A lone tryptophan lay among the arginines, histidines and leucines of the binding site on the target, an SCP domain-containing protein from Pyricularia.

Target sequence: MLPAILLLASIGTTSAIPQETRTITANPASPTDEPSYTRSDDFQAAMLTTHNRFRSQHSAPDLEWNDTLADSSASHLDEVATPSRCELAHSGGPYGENLALGYADAAVGVVAWGDERRRYDFGSGEFDDRTGHFTQMVWRDTSDVGCGRKLCGGGDDGGARWFLVCQYWPRGNIVGSFTEMVQRPREGVDMGNAAGAVGPGGWWVGPLVVAGLLL

Starting minibinder, 72 residues: NDEDIEVIAEILRAIGIDDIESLDYDPETNTYDILAIDNDNDDDGERYFFDFNVEYDPDTDTYTATLLGISI

Folding the sequences together gives this model.
């Protein structure tokens, strides 16, 4: 312990070296010709197939496409997605609702919602802000989905982005109903790397000595 | 890793988001999913989900954080 601590303290001379570390933030425009957004059949298939893959994995019946919900989603997009702005705001309507902005294709946006399941506590049965997109997606009593998408921005910030809205009926995420409506994944479902991920460092730490600083 | 998280936190602070509630890292895609709260004018705390990829180039000592998408 002392030798490692003394070495760290003596490395104070390296902290005197000028920092030239740079950070670049990239916020790329969406590919405006991506078929999962631009072609209606591809869009609907991407939404249904991706939702229903997650639902099957969590023992929920498949969703059916609902044109009324799709029209409602499109109407909300007309309000929040304009050439001058992409306003991330819920409609406040009677439907369940998930919003996403900037994903490269429509299915990736839905997967981002579904991947919240790695954080969901199936044992608690309580609402968790961190997982609300996932729990709505797999809500057993929800039977219908309708989505819309619209390009927004590009007038101010140097690139248009796809804004995705999905609406759900009957709405989910009802306090008190989570244990019944949100089921554990079926046996053999791989939720990605959730079993190995305890944080950015846990997966990459390798075989380190337990007594080390790293724990 | 801790440096990636600090980079993301600086980006979020620059756009007025000071409160990171949780993060989740996917090593297969090298992406961070960040739940952050905008406590500015609203007091009800709007929740934003940011997906970032963070790459480090040791030749130029540069972190590049790419915003992949946002959810609400």
């Amino acid at each position: 312990m002392l030798p490692a601590i003394l070495l760290l303290a003596s490395i104070g001379t390296t902290s005197a070296i000028p920092q030239e570390t740079r950070t670049i933030t990239a916020n790329p425009a969406s590919p405006t010709d991506e078929p999962s957004y631009t072609r209606s059949d591809d869009f609907q298939a991407a939404m249904l197939t991706t939702h229903n893959r997650f639902r099957s994995q969590h023992s929920a019946p498949d969703l059916e496409w609902n044109d009324t919900l799709a029209d409602s989603s499109a109407s909300h997009l007309d309000e929040v997605a304009t050439p001058s702005r992409c306003e991330l705001a819920h409609s406040g309507g009677p439907y369940g609702e998930n919003l996403a902005l900037g994903y490269a294709d429509a299915a990736v946006g839905v997967v981002a919602w579904g991947d919240e399941r790695r954080r969901y506590d199936f044992g608690s049965g309580e609402f968790d802000d961190r997982t609300g997109h996932f729990t709505q997606m797999v809500w057993r009593d929800t039977s219908d989905v309708g989505c819309g998408r619209k390009l927004c921005g590009g007038g101010d910030d140097g690139g248009a982005r796809w804004f995705l809205v999905c609406q759900y009926w009957p709405r989910g995420n009802i306090v008190g109903s989570f244990t019944e409506m949100v089921q554990r994944p079926r046996e053999g479902v791989d939720m990605g790397n959730a079993a190995g991920a305890v944080g950015p460092g846990g997966w990459w730490v390798g075989p380190l000595v337990v007594a080390g600083l790293l724990l | 890793n801790d440096e990636d998280i600090e980079v993301i936190a600086e980006i979020l602070r620059a756009i007025g988001i000071d409160d990171i509630e949780s993060l989740d890292y996917d090593p297969e895609t090298n992406t961070y999913d960040i739940l952050a709260i905008d406590n500015d004018n609203d007091d009800d705390g709007e929740r934003y989900f940011f997906d970032f990829n963070v790459e480090y180039d040791p030749d130029t000592d540069t972190y590049t954080a790419t915003l992949l998408g946002i959810s609400i």

All structures and effects on binding described here were computed predictions, not measurements.

The binder's fourth strand made backbone hydrogen bonds with target Arg22, Ile24, Ala26, Leu99 and Leu101, and its Ser71 hydrogen-bonded to the tryptophan, target Trp113. The other strands formed salt bridges with target Arg118, Arg119 and Asp129. Each round modified the incumbent, the best design so far. Residues below belong to the binder unless assigned to the target.

## Round 1: positions 26, 51 and 66

Glutamate went in place of both Asp26 and Asp51, and glycine in place of Thr66. Asp26, on the first strand, had grazed target Arg118; Asp51, on the third, had hydrogen-bonded to target Tyr103; and Thr66, on the fourth, had rested against target Ala26 and Pro28. With these substitutions, binding was predicted to be far poorer.

The binder adopted a different pose. Glu26 formed a salt bridge and Glu51 kept the hydrogen bond, but Gly66 lost the threonine's packing. Glycine may have loosened the strand, although its effect was not isolated.

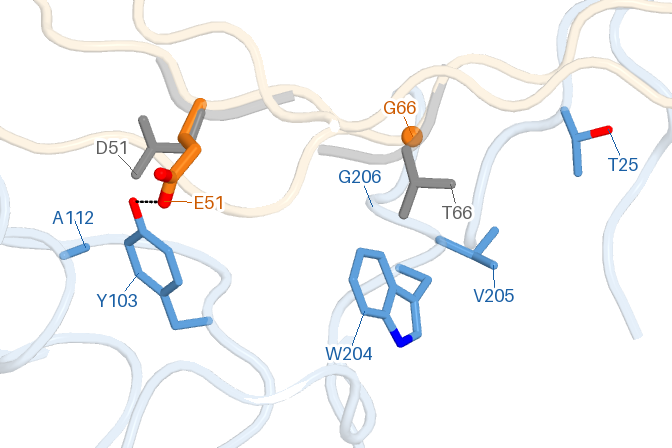
Glutamate in place of Asp51 and glycine in place of Thr66 near target Thr25 and Tyr103, with the old binder laid onto the new pose (old side chains gray, new orange, target residues blue). The close-ups each come from a single predicted structure, whose polar contacts are dashed; the text goes by what most predictions agree on, which may be fewer bonds.

## Round 2: position 28

Aspartate went in place of Glu28, a loop residue with no lasting target contact. The variant showed essentially unchanged predicted binding, and the incumbent stayed. The pose shifted, but Asp28 also found no steady partner, which probably made the shortening immaterial.

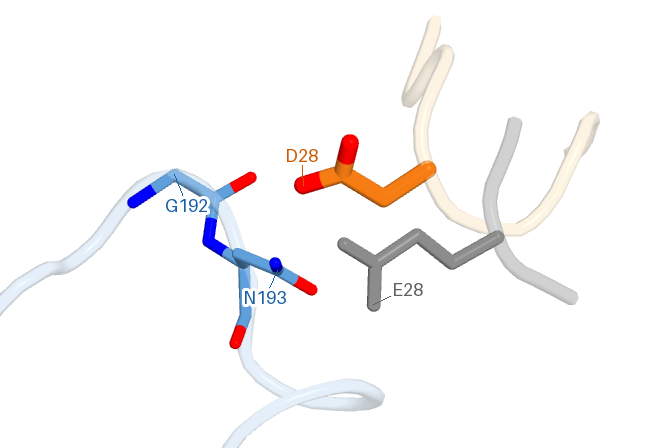
Aspartate in place of Glu28, with target Gly192 and Asn193.

## Round 3: positions 7 and 63

Lysine went in place of Val7, which had touched target Thr23 from the helix, and glutamate in place of Tyr63, which had lain against target Thr21 while pairing with the target's backbone. Modelled affinity fell sharply.

No reliable pose emerged. Putting charges where two uncharged side chains had packed may have disrupted the interface or the binder's fold.

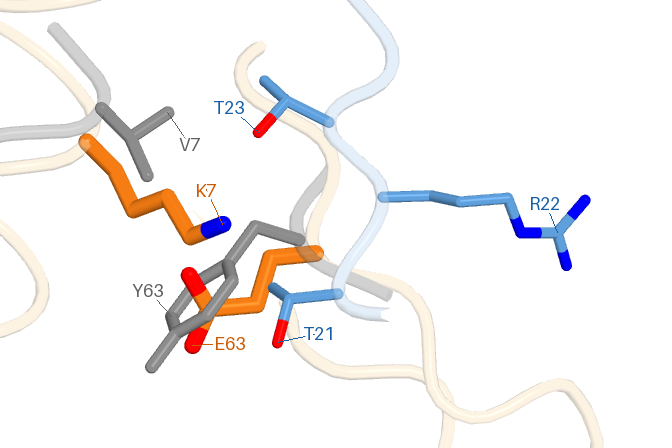
Lysine in place of Val7 and glutamate in place of Tyr63, laid onto the earlier pose beside target Thr21, Arg22 and Thr23.

## Round 4: position 23

Valine went in place of Leu23, a first-strand residue without steady target contact. Binding was expected to be better, and the variant became the incumbent.

The pose shifted, but Val23 made no steady contact either, so contacts did not explain the gain. Valine's branched side chain favors strands and may have steadied the sheet.

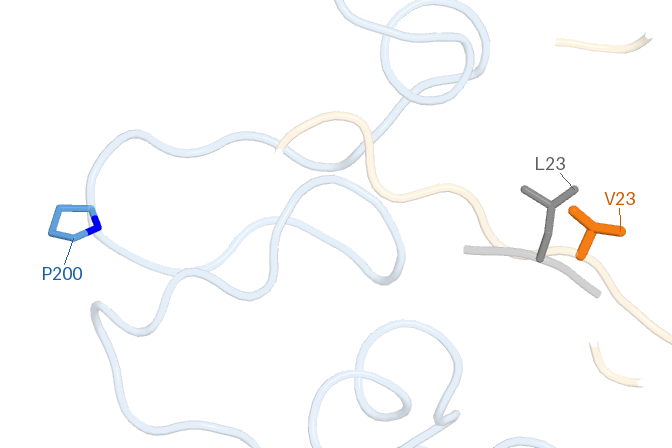
Valine in place of Leu23, with target Pro200.

## Round 5: positions 11 and 64

Asparagine went in place of Ile11 in the helix, and tryptophan in place of Thr64 in the fourth strand. The originals had touched target Thr25 and Ile24, respectively. The variant showed reduced predicted binding and was dropped.

Trp64 still met target Ile24, but Asn11 only brushed target Thr23, and Thr66 lost its packing against target Ala26. Either the lost hydrophobic side chain or the added bulk could have shifted the pose.

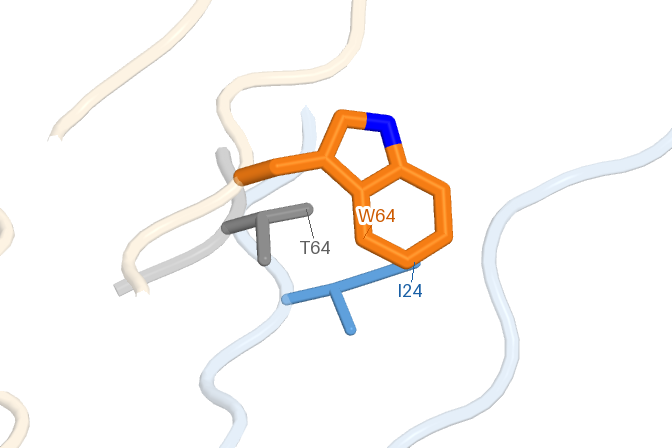
Tryptophan in place of Thr64, beside target Ile24.

## Round 6: position 28

Aspartate in place of Glu28, still without a steady partner, was tried again, now alongside Val23. Computed affinity held about level, and the incumbent remained. The pose shifted and Ile70 reached target Ile5, but Asp28 stayed unengaged, again suggesting that side-chain length mattered little here.

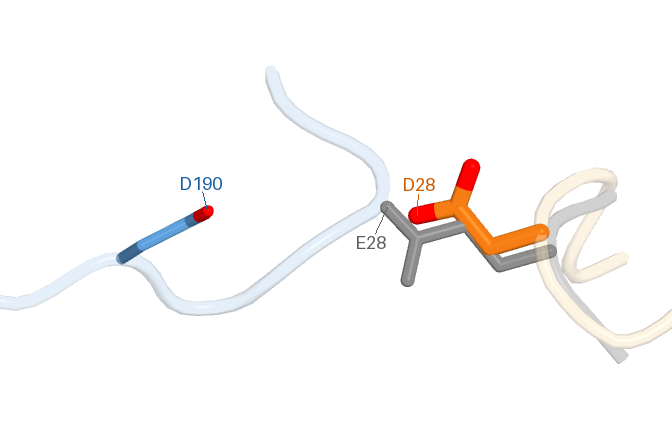
Aspartate in place of Glu28, with target Asp190.

## Round 7: positions 49, 65 and 71

Tyrosine went in place of Phe49, and glycine in place of both Ala65 and Ser71. Phe49, on the third strand, had leaned on target Arg130 and His133; Ala65 had paired with the target's backbone; and Ser71 had bonded to target Trp113. Binding was predicted to be far poorer.

Tyr49 added a hydrogen bond to the backbone of target Asp129, and Gly65 kept its pairing, but Gly71 lost the tryptophan bond. That loss and a more flexible strand may have outweighed the new contact.

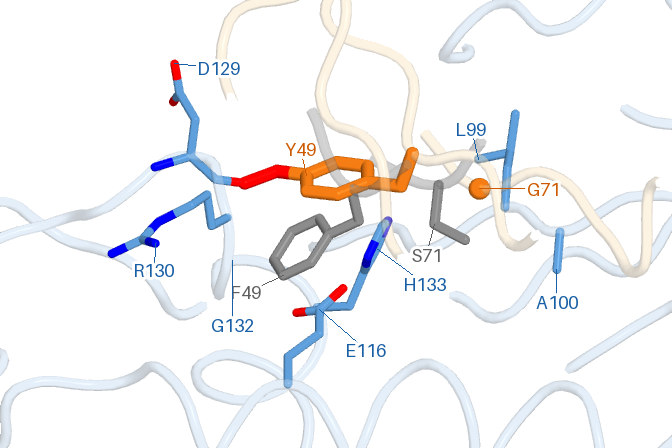
Tyrosine in place of Phe49 and glycine in place of Ser71, with target Leu99, Asp129, Arg130 and His133.

## Round 8: positions 33, 47 and 62

Three strands were changed, with tryptophan in place of Asp33, asparagine in place of Arg47 and aspartate in place of Thr62. Asp33 and Arg47 had formed salt bridges with target Arg119 and Asp129, respectively, and Thr62 had touched target Arg22 and Ile24. The variant showed reduced modelled binding.

Trp33 lay against target Glu116, Arg119 and Arg130, Asn47 hydrogen-bonded to target Asp129, and Asp62 made only glancing contact. The new packing probably could not repay two lost salt bridges and a disturbed fourth strand.

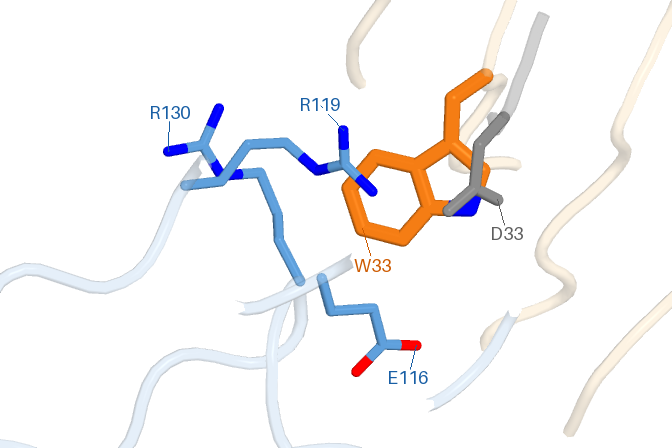
Tryptophan in place of Asp33, with target Glu116, Arg119 and Arg130.

## Round 9: positions 64, 68 and 72

The fourth strand received leucine in place of Thr64, tryptophan in place of Leu68 and histidine in place of Ile72. Thr64 had touched target Ile24, Leu68 had skimmed target Gly102 and Tyr103, and Ile72 had nestled against target Leu88, His90 and Leu99. Predicted affinity fell.

Leu64 and His72 preserved the earlier contacts, and Trp68 reached target Pro28. In the shifted pose, however, Ser71 lost its bond to target Trp113, a possible cause of the decline.

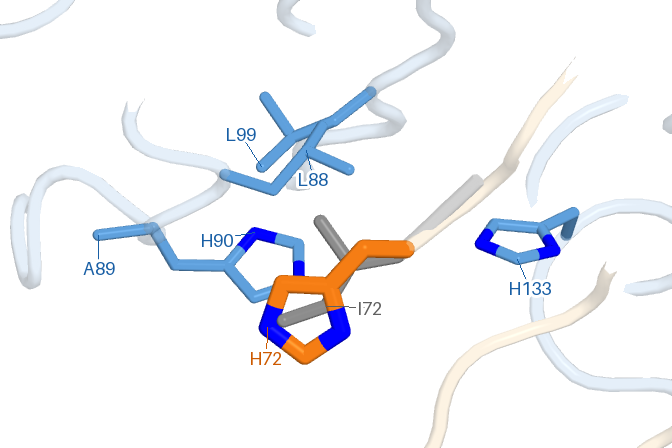
Histidine in place of Ile72, with target Leu88, His90, Leu99 and His133.

## Round 10: positions 49, 61 and 72

Arginine went in place of Phe49, tyrosine in place of Asp61 and threonine in place of Ile72. Phe49 had met target Arg130 and His133, Asp61 had hydrogen-bonded to target Thr21, and Ile72 had touched target Leu88, His90 and Leu99. Binding was expected to be poorer.

Arg49 formed a salt bridge with target Glu116 but left its former partners. Tyr61 lost target Thr21, Thr72 lost target His90, and Ser71 switched from target Trp113 to target Tyr103. Together, these losses plausibly outweighed the new bridge.

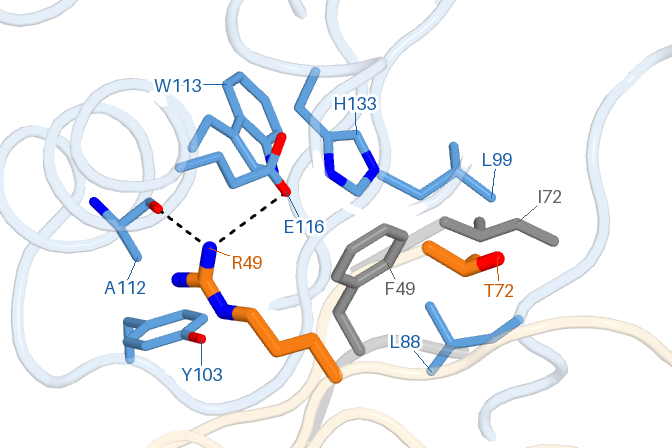
Arginine in place of Phe49 and threonine in place of Ile72, with target Leu88, Leu99, Trp113 and Glu116.

## Round 11: positions 26 and 51

Asparagine went in place of Asp26, and glutamine in place of Asp51. In the incumbent, Asp26 had bridged to target Arg118 while lying near target Asp115, and Asp51 had bonded to target Tyr103. The variant showed improved predicted binding, and both substitutions were kept.

Asn26 rested against target Arg118, and Gln51 retained the hydrogen bond. Neutral amides may have eased repulsion or the cost of stripping water from a charge, consistent with the glutamate variant in round 1.

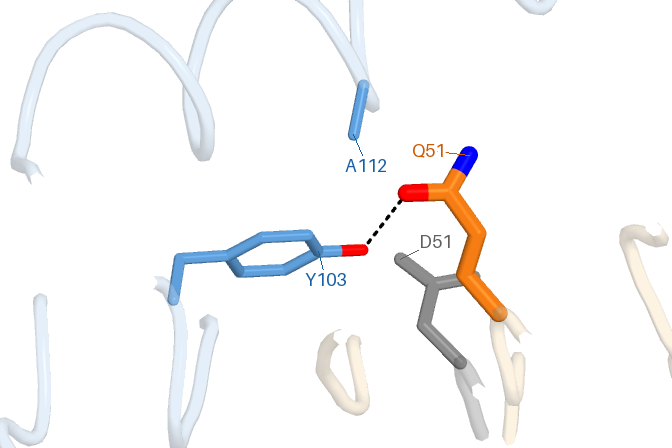
Glutamine in place of Asp51, with target Tyr103 and Ala112.

## Round 12: positions 39, 49 and 70

Histidine went in place of Asn39, isoleucine in place of Phe49 and valine in place of Ile70. Asn39, in a loop, had lacked a steady partner; Phe49 had touched target Asp129, Arg130 and His133; and Ile70 had met target Leu88 and Leu101. Computed affinity rose, and all three were carried forward.

His39 remained unengaged, Val70 preserved the earlier contacts, and Ile49 packed against only target Arg130. Contacts did not explain the gain, though isoleucine may have suited the strand better.

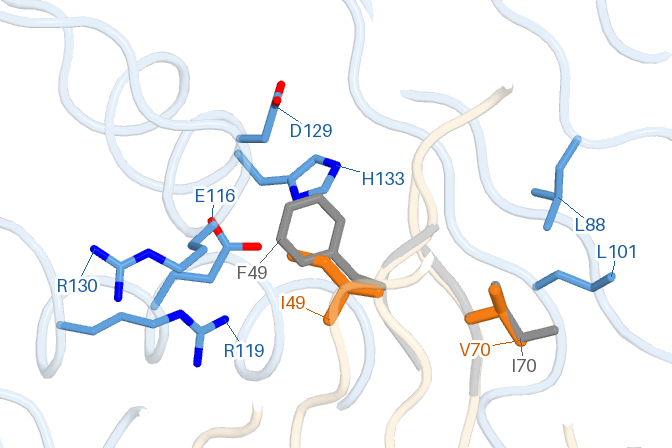
Isoleucine in place of Phe49 and valine in place of Ile70, with target Leu88, Leu101 and Arg130.

## Round 13: positions 23 and 49

Leucine returned in place of Val23, which had no steady contact, and phenylalanine in place of Ile49, which had touched target Arg130. With these reversions, binding was predicted to be poorer.

Leu23 stayed unengaged, Phe49 met target His133 instead, and Leu35 lost target Asp129 and Arg130. Isoleucine may have fitted this patch better, but round 4 suggested that Leu23 alone could account for a decline.

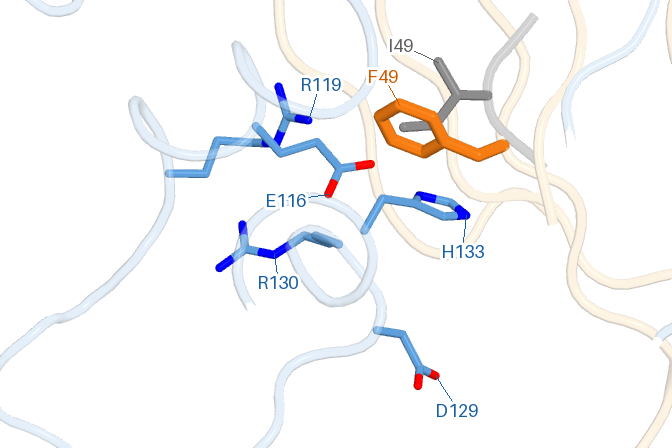
Phenylalanine in place of Ile49, with target Asp129, Arg130 and His133.

## Round 14: positions 6, 20 and 49

Threonine went in place of Glu6 in the helix, and valine in place of both Ile20, in a loop, and Ile49. Only Ile49 had a steady partner, target Arg130. The variant showed reduced modelled binding.

Thr6 and Val20 made no lasting contact, and Val49 merely grazed the surface. Valine was perhaps too short to reach target Arg130, although the other substitutions could have affected the fold.

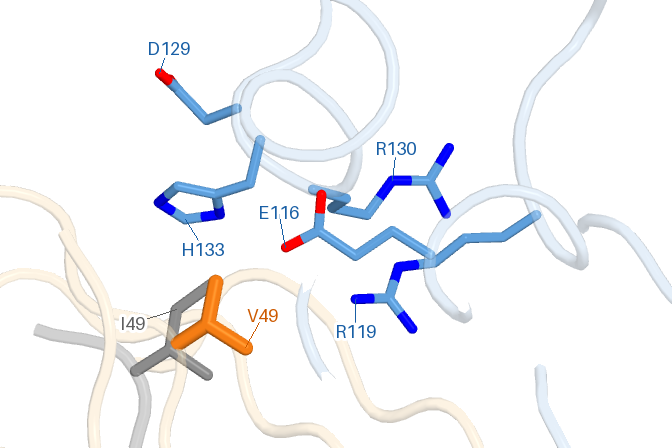
Valine in place of Ile49, with target Glu116, Arg119, Arg130 and His133.

## Round 15: position 51

Aspartate returned in place of Gln51, which had hydrogen-bonded to target Tyr103. Predicted affinity fell.

Asp51 both bonded to and packed against that tyrosine in a shifted pose, so lost contact there was no explanation. This single substitution supported glutamine's contribution in round 11, probably reflecting a preference for an uncharged partner.

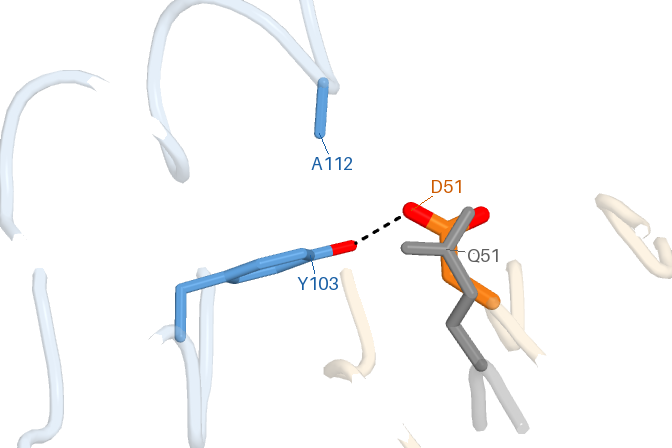
Aspartate in place of Gln51, with target Tyr103 and Ala112.

## What the predictions favored

The best design came from round 12 and carried Val23, Asn26, His39, Ile49, Gln51 and Val70. Its interface was confidently modelled, and its predicted binding was far better than that of the starting design.

Final sequence: NDEDIEVIAEILRAIGIDDIESVDYNPETNTYDILAIDHDNDDDGERYIFQFNVEYDPDTDTYTATLLGVSI

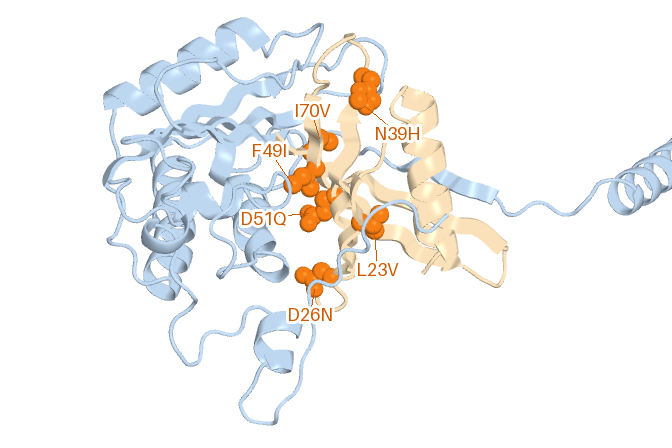
The final complex, with the target pale blue, the binder pale orange and side chains that differ from the start as orange spheres.

The predictions favored a binder whose fourth strand paired with the target's backbone at both ends. Along it, they favored Asp61 and Tyr63 against target Thr21, Ser71 bonded to target Trp113, and aliphatic residues at 70 and 72 against target Leu88. On the other strands, the preferred design set acidic Asp24 and Asp33 against the target's arginines and basic Arg47 against target Asp129. It also had neutral amides at 26 and 51, isoleucine at 49 against target Arg130, and valine at 23.

The predictions disfavored variants with glycine in the pairing strand, charged or polar replacements at 7, 11 and 63, or new bulk accompanied by lost salt bridges or a lost tryptophan bond. Only the benefits of Val23 and Gln51 were isolated; the other preferences were inferred from contacts and grouped substitutions.